Designing a minibinder against molybdenum cofactor guanylyltransferase

A lone tryptophan marks this site on molybdenum cofactor guanylyltransferase from Alphaproteobacteria. It sits on a helix, with an exposed strand and a more polar helix nearby. Every structure and outcome described here is computed from models of the interface, and none is measured.

Target sequence: MPSKDNVVGVVLAGGQGRRMGYADKPLITLAGKTLLEHVVQRVGPQCANLLINANGDPKRFQQCDLPVVADGMADNPGPLAGILAGLDWVALRHPRATHIVSVPVDVPFIPFDLVKNLVRAIGNNHVLARAFSSGRAHPVVGLWPIEIRSELRHQLVHHDIRKIDHFTSAFSMADVNFDGIPDPFFNVNTPKDRDEAEQILLRRE

Starting minibinder, 71 residues: MKIKIGKKFNLIFEYKDYEIHAQYDKKEKSYIMLVVEKFKNGSELIIASYQSKDKKEVEKKIRKMIKKIKK

Computed backbone of the complex, before any changes:
């Protein structure tokens, strides 16, 4: 039912890299490209459209030439708030879209076949799909139907639900395995992570 | 003003860089309001949202937001 022509990508760029003193994690560079650029280049071709979810001054992302959508939930920051903002914006601006794919900005090795495999996995039997690798789920990397936004808003507003797993436990979920070296969902959170990711990129290219 | 709320988001009010949209979500039997601030570079901020099963409560919120935006 969903296809990549009906999927809009939402890059979750709201996190701060405070452990390293990062002022703006999406703009940290690896091998000459920002984290945001790495993710956009891998995910953009897989989607009908792409947007950046981030708070703060949207001018800092002007070079990407993509919509920047902030959320209005200052008291409940986190990936669910970003996902809801993406769902609402897509429902508003892309009414033919059926799903969003959420991806965090700190995952520079996201597979080039992510959306295809998530879409295939939901088929007729699942409402949601999420990425799985190295023995664990990656709840922030997932496929979300536009129709889920009212329930998500209700849970965020009335129940202070902050954990993706708690919210999604009420829905049928496909766990989709992605194999690869390095782990395709390796996160860049610390200076050590950045150095490791850069070494991997420089060895390959 | 007369407020019409369809099953897909429709524009209720627009003033300068602000838009108010509303929708009736049939599946959840709820009315949804979004307030969007637009920027010159094409980016947007969802500055408020509101949802209620009571249409009158959502219409009241819309009217309050219209007054606030006009200031």
């Amino acid at each position: 039912m969903p296809s990549k022509d009906n999927v809009v990508g939402v890059v979750l760029a709201g996190g701060q890299g405070r452990r390293m003193g990062y002022a703006d994690k999406p703009l940290i560079t690896l091998a000459g490209k920002t984290l945001l650029e790495h993710v956009v280049q891998r995910v953009g071709p897989q989607c009908a459209n792409l947007l950046i979810n981030a708070n703060g001054d949207p001018k800092r992302f002007q070079q990407c030439d993509l919509p920047v959508v902030a959320d209005g939930m200052a008291d409940n920051p986190g990936p669910l708030a970003g996902i809801l903002a993406g769902l609402d914006w897509v429902a508003l601006r892309h009414p033919r879209a059926t799903h969003i794919v959420s991806v965090p900005v700190d995952v520079p090795f996201i597979p080039f076949d992510l959306v295809k495999n998530l879409v295939r996995a939901i088929g007729n039997n699942h409402v949601l799909a999420r990425a799985f690798s190295s023995g664990r789920a990656h709840p922030v990397v997932g496929l979300w139907p536009i129709e889920i936004r009212s329930e998500l808003r209700h849970q965020l507003v009335h129940h202070d639900i902050r954990k993706i797993d708690h919210f999604t436990s009420a829905f049928s979920m496909a766990d989709v395995n992605f194999d690869g070296i390095p782990d395709p969902f390796f996160n860049v959170n610390t200076p050590k992570d950045r150095d490791e990711a850069e070494q991997i990129l420089l060895r390959r290219e | 003003m007369k407020i019409k709320i369809g099953k897909k988001f429709n524009l209720i009010f627009e003033y300068k860089d602000y838009e108010i949209h509303a929708q009736y979500d049939k599946k959840e039997k709820s009315y949804i309001m979004l307030v969007v601030e637009k920027f010159k570079n094409g980016s947007e901020l969802i500055i408020a949202s509101y949802q209620s099963k009571d249409k009158k409560e959502v219409e009241k919120k819309i009217r309050k937001m219209i007054k606030k935006i006009k200031k």

The tryptophan is the target's W89, and its helix also presents A85, D88, A91, L92 and R93. The target's strand runs from V68 to D71, and its polar helix includes E147, R149, S150 and R153. Each candidate makes one or more swaps in the template, the best binder so far, and is compared with it.

1. What happens with Q23Y+N41Y? On the binder's second strand, Q23 hydrogen-bonds to the target's R149, while loop residue N41 only grazes the target's P58, K59 and Q62. The pair is predicted to diminish binding and is dropped. No reliable pose emerges, so the loss of the R149 bond is just one possible cause.

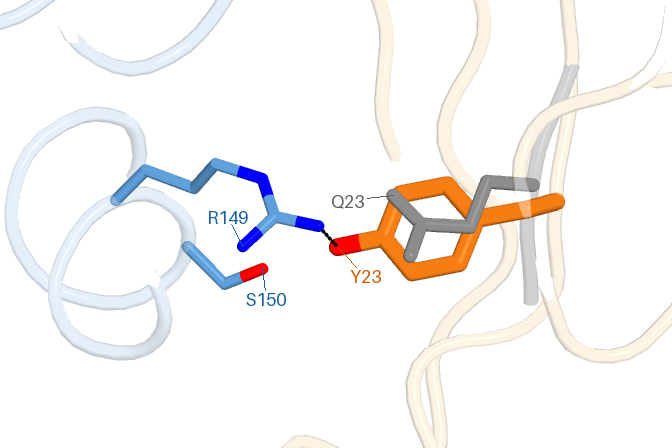
Q23Y near the target's R149 and S150, with the old side chain gray, the new one orange and target residues blue. Only one of the repeated predictions is pictured each time, with dashes for its possible hydrogen bonds; the text follows the consensus of the predictions, so the two can differ.

2. How does E19L fare, given that E19 on the binder's second strand forms a salt bridge with the target's R93? It is predicted to destabilize the complex greatly, and the template stays. The binder can no longer be placed with confidence. Leucine cannot pair with arginine's charge, which suggests that this bridge is an important anchor.

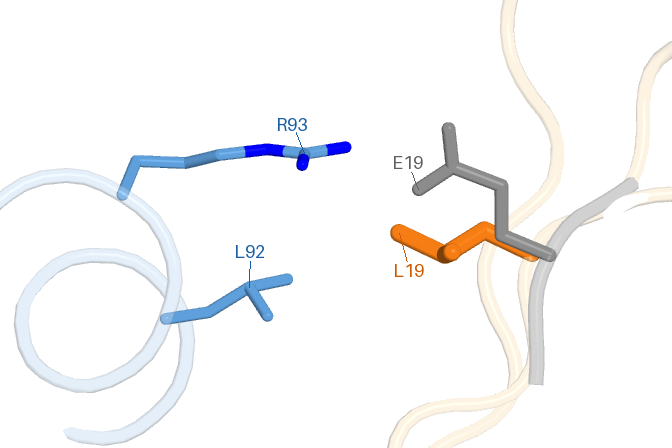
E19L laid onto the earlier design's pose, beside the target's L92 and R93.

3. What about Q51A, on the binder's fourth strand? Q51 rests against the target's S150 and R153, hydrogen-bonding to the S150 backbone and to R153. The swap is computed to be unfavorable and is set aside. The pose is uncertain, but alanine presumably lacks both the reach and the polar group for those bonds.

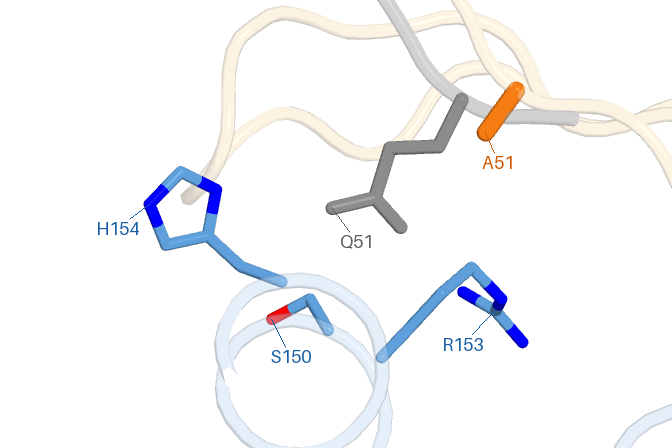
Q51A with the target's S150, R153 and H154.

4. The binder's F9 reaches from a loop to lie against the target's A91 and L92, so what does F9M do? It is predicted to diminish binding, and phenylalanine stays. With no dependable pose to inspect, we can only infer that a flexible chain suits this nonpolar patch less well than a flat ring.

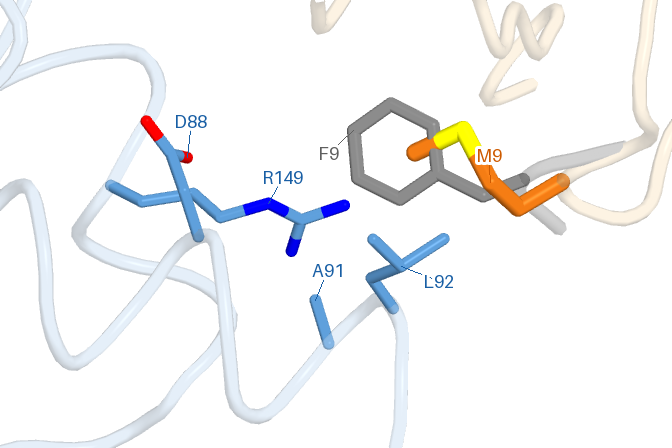
F9M among the target's D88, A91, L92 and R149.

5. What follows from E28N, where the binder's loop glutamate touches the target's S150 and lies close to its E151? The swap is predicted to boost binding greatly, and this candidate becomes the template. N28 keeps the S150 contact and hydrogen-bonds to the backbone of the target's E147. The binder's K27 now lies against E147 in a salt bridge, and its S49 bonds to the target's R153. Removing repulsion between two acids probably lets the loop settle.

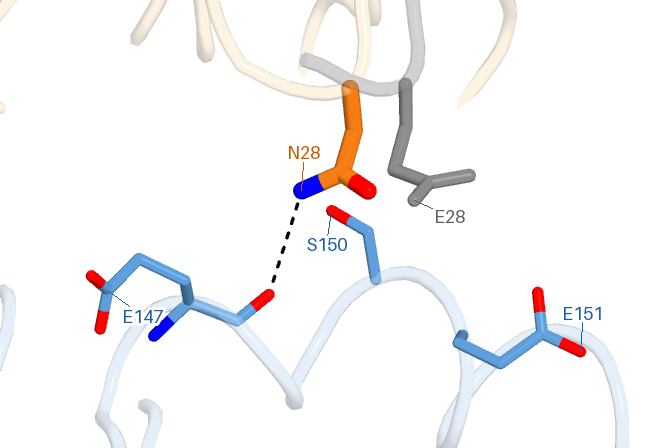
E28N beside the target's E147, S150 and E151.

6. What would you expect of I46H+S49W on the fourth strand? The binder's I46 contacts the target's V69 and A85 and pairs backbones with A70, while its S49 touches and hydrogen-bonds to the target's R153. This candidate is computed to be strongly unfavorable and is discarded. It finds no trustworthy pose. Either ring might crowd the interface, but their effects cannot be separated.

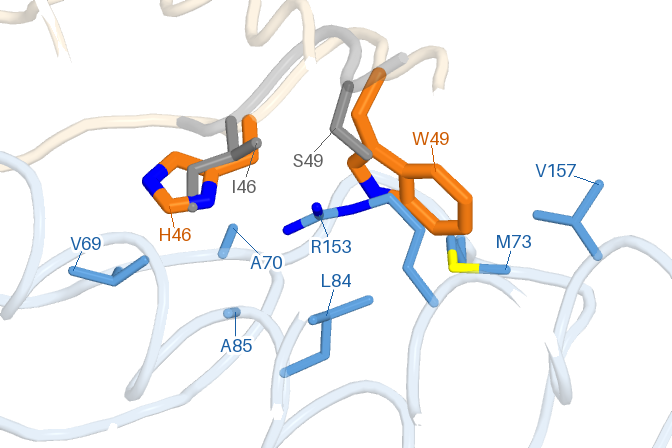
I46H+S49W with target residues including V69, A70, A85 and R153.

7. How does F9L change things, at the binder's contact with the target's A91 and L92? It is predicted to destabilize the complex severely, so F9 remains. Leucine still touches both residues, yet the binder's K27 and N28 lose their hold on the target's E147. Perhaps the phenyl ring's shape helps seat the binder so that this other loop can engage.

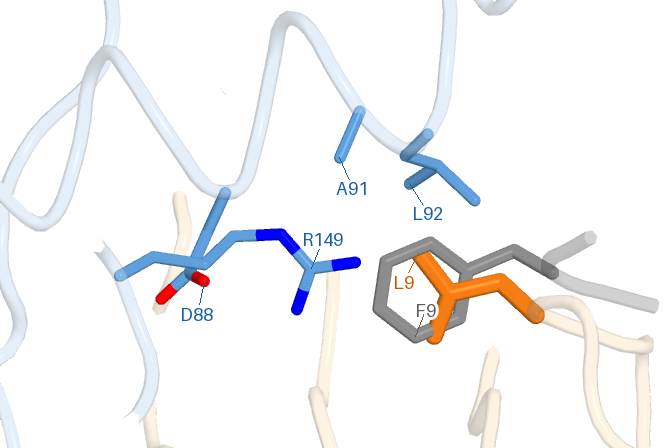
F9L near the target's D88, A91, L92 and R149.

8. What comes of L45K+K61E? The binder's L45, on the fourth strand, leans on the target's A70, and its helical K61 has no lasting contact with the target. Together the swaps are predicted to stabilize the complex, and both enter the template. K45 still touches A70, and E61 finds no steady partner. The contacts do not explain the gain, and neither swap can claim it alone.

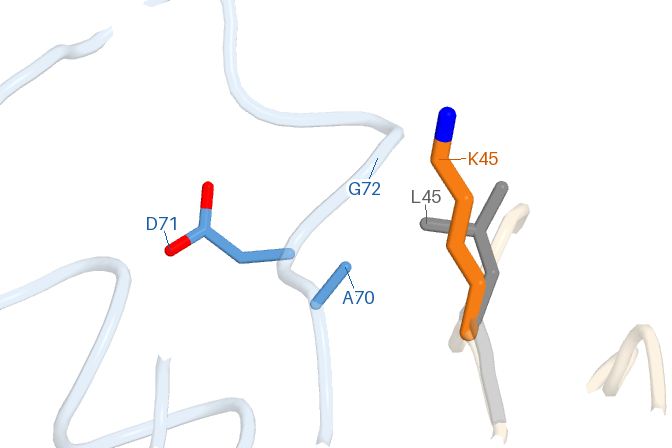
L45K alongside the target's A70, D71 and G72.

9. Where does N28Q+Q51Y lead? Both binder residues touch the target's S150, with N28 bonding to the backbone of the target's E147 and Q51 to its S150 and R153. The pair is predicted to diminish binding sharply and is not kept. Q28 retains only the S150 contact, while Y51 lies against the target's R153, V157 and H158, bonding to the last. The binder's I32 and F39 gain contacts, but its K27 and S43 lose some packing and its E44 loses a backbone bond to the target's A70. The larger side chains may shift the whole binder.

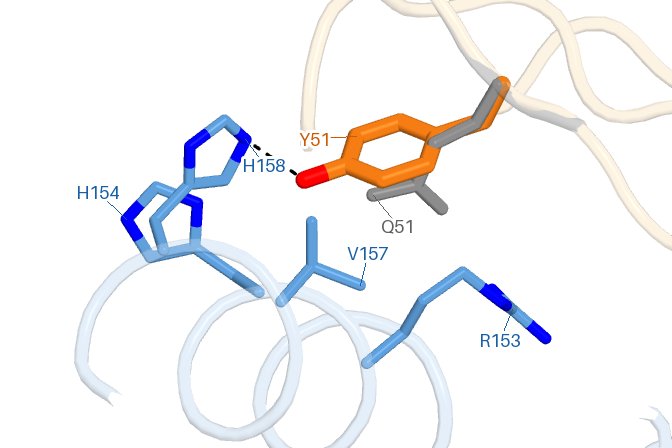
Q51Y with the old binder laid onto the new pose, near the target's R153, H154, V157 and H158.

10. What does S30V do, at a position on the binder's third strand with no steady target contact? It is computed to be favorable and joins the template. V30 merely brushes the target's S150, while the binder's I46 loses contact with the target's D88 and its Q51 loses a hydrogen bond to S150. These changes hardly explain the result, although valine's preference for strands may steady the sheet.

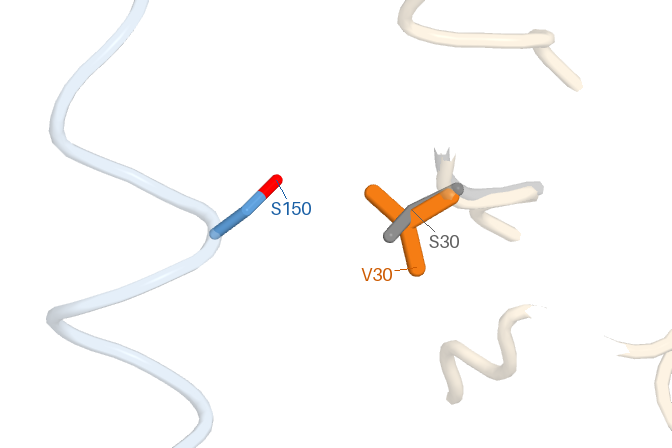
S30V next to the target's S150.

11. And S43R, where the binder's fourth-strand serine nestles against the target's P58 and V68? The swap is predicted to destabilize the complex, leaving the template as it is. Arginine touches the same residues and gains no bond. The contacts show no clear cause, but confining a long, charged side chain without a partner may be costly.

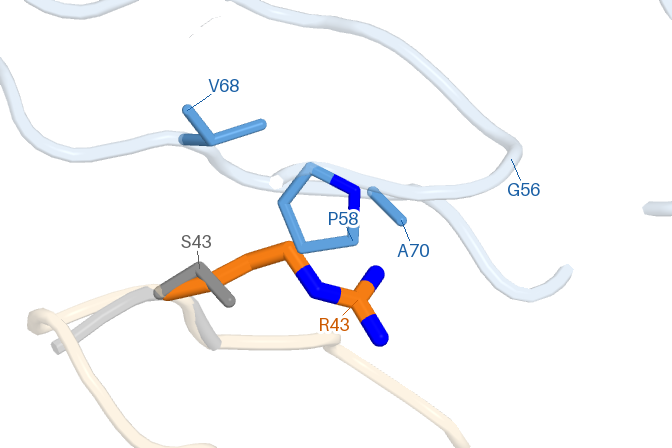
S43R with the target's G56, P58, V68 and A70.

12. How does V36Q+E44Q turn out? The binder's third-strand V36 skims the target's L92 and R93. Its fourth-strand E44 pairs backbones with the target's V68 and A70, hydrogen-bonds to W89 and forms a salt bridge with R93. The candidate is computed to be highly unfavorable and is dropped. Both glutamines bond to R93 and Q44 rests on W89, but the salt bridge goes and neither Q44 nor the binder's I46 bonds to A70. I46 also trades the target's A85 for D88. Frayed strand pairing is a plausible cause.

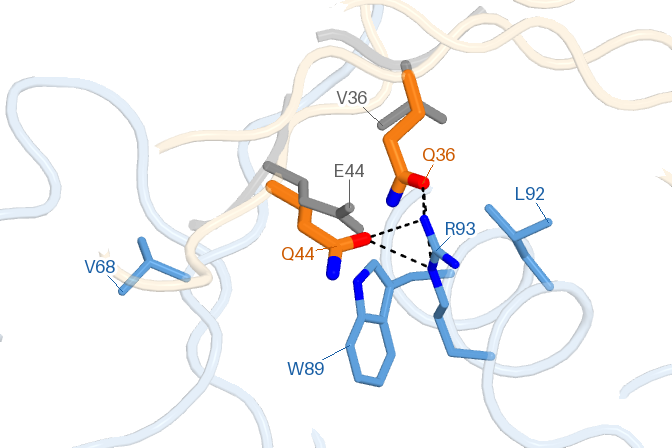
V36Q+E44Q facing the target's V68, W89, L92 and R93.

13. What of F9W+I69L, when the binder's F9 covers the target's A91 and L92 and its helical I69 makes no consistent target contact? These swaps are predicted to diminish binding, and neither is retained. W9 keeps both contacts and adds a hydrogen bond to the A91 backbone, so the contacts leave the loss unexplained. The larger ring may fit less well, or I69L may disturb the binder itself.

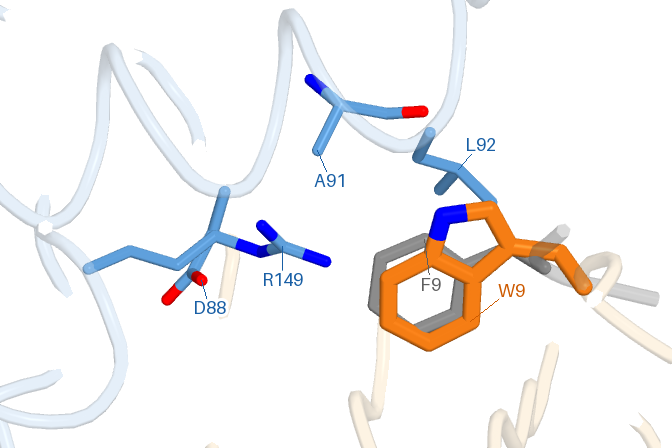
F9W beside the target's D88, A91, L92 and R149.

14. The binder's loop residue K27 lies along the target's E147 in a salt bridge, so what is the effect of K27Y? It is computed to be unfavorable, and lysine stays. Tyrosine still touches E147, and the binder's I46 regains the target's D88, but this apparently does not make up for the lost charge pair.

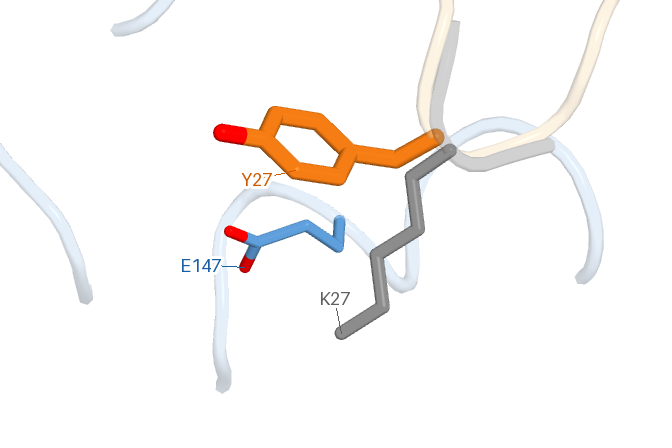
K27Y next to the target's E147.

15. What happens with V36A, given how lightly the binder's V36 meets the target's L92 and R93? The swap is predicted to destabilize the complex and is left behind. A36 has no steady target contact. The binder's E44 gains packing against the target's W89, while its I46 slips off the target's A85. Since the candidate containing V36Q also loses that A85 contact, valine may help position the neighboring strand.

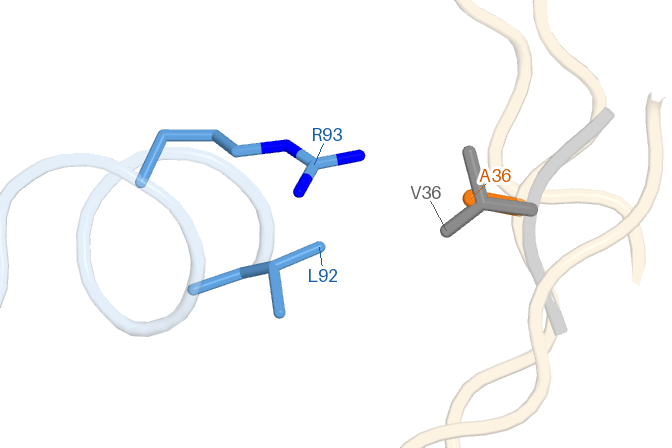
V36A near the target's L92 and R93.

16. How about E44V, when the binder's E44 bonds to the target's W89, bridges to R93 and pairs backbones with V68 and A70? Binding is predicted to be essentially unchanged, and the template keeps E44. Valine gives up the side-chain bonds but preserves the backbone pairing and touches the target's V69. The binder's L34 gains contact with the target's L92, and its N41 bonds to the target's D65. Its S43 leaves the target's P58 and bonds to the V68 backbone. Glutamate thus seems replaceable if the strands stay paired and other contacts compensate.

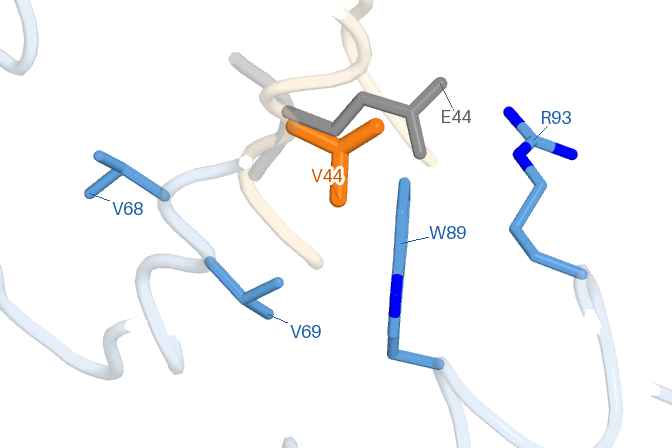
E44V among the target's V68, V69, W89 and R93.

17. What does N28H+L34W bring? The binder's N28 touches the target's S150 and bonds to the E147 backbone, and its third-strand L34 sits against the target's D88. The pair is predicted to diminish binding greatly and is discarded. No convincing pose is found. Histidine may miss asparagine's bonding geometry, or tryptophan may be too bulky.

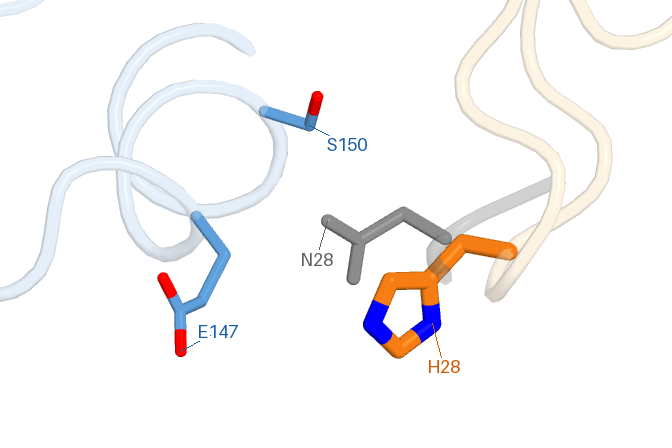
N28H laid onto the earlier design's pose, by the target's E147 and S150.

18. What results from I46L+Q51T? The binder's I46 fits against the target's V69, A85 and W89 and pairs backbones with A70 and G72, while its Q51 touches and bonds to the target's S150 and R153. The candidate is computed to be very unfavorable, and the template stands. L46 keeps only A85 and the G72 bond, and T51 only a bond to R153. Altered branching and shorter reach could each contribute.

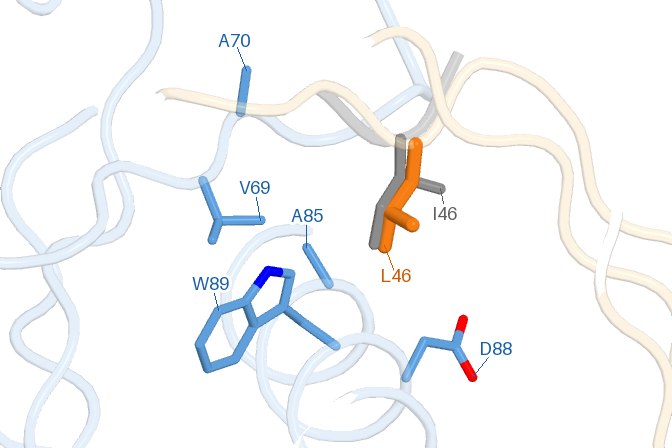
I46L with the target's V69, A70, A85, D88 and W89.

The best design overall is candidate 10, which carries E28N+S30V+L45K+K61E and is predicted to bind far better than the start.

Final sequence: MKIKIGKKFNLIFEYKDYEIHAQYDKKNKVYIMLVVEKFKNGSEKIIASYQSKDKKEVEKEIRKMIKKIKK

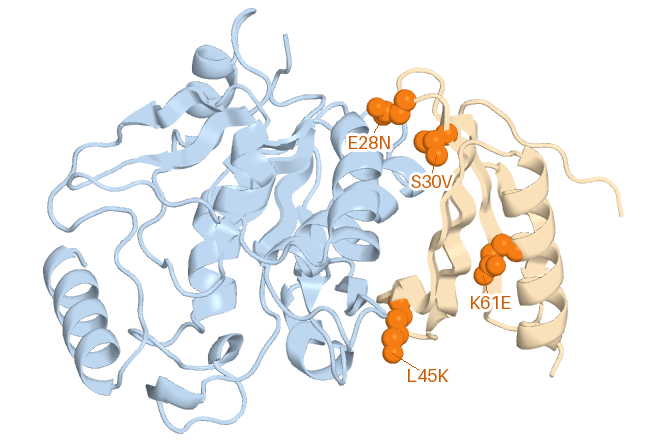
The whole final complex, with the target pale blue, the binder pale orange and the side chains that differ from the start as orange spheres.

What, then, does this target want? Along its exposed strand and the following loop, the predictions favor backbone pairing of binder positions 44 and 46 with the target's V68, A70 and G72. Glutamate or valine serves at 44, and serine is preferred to arginine at 43. Isoleucine appears suited to 46, though it is only ever replaced alongside another swap.

On the target's W89 helix, the predictions favor an acid at binder position 19 to meet R93, phenylalanine at 9 over A91 and L92, and valine at 36. On the polar helix, they favor the binder's K27 and neutral N28 against the target's E147, and its Q51 reaching the target's S150 and R153. They also favor the binder's V30, and its K45 and E61 together, for reasons the contacts leave open.

The predictions argue against placing an acid near the target's E151, removing the charged partners at binder positions 19 and 27, or shortening the side chain at 51. They also discourage adding large aromatic rings at the positions tried, even where the ring brings a new hydrogen bond.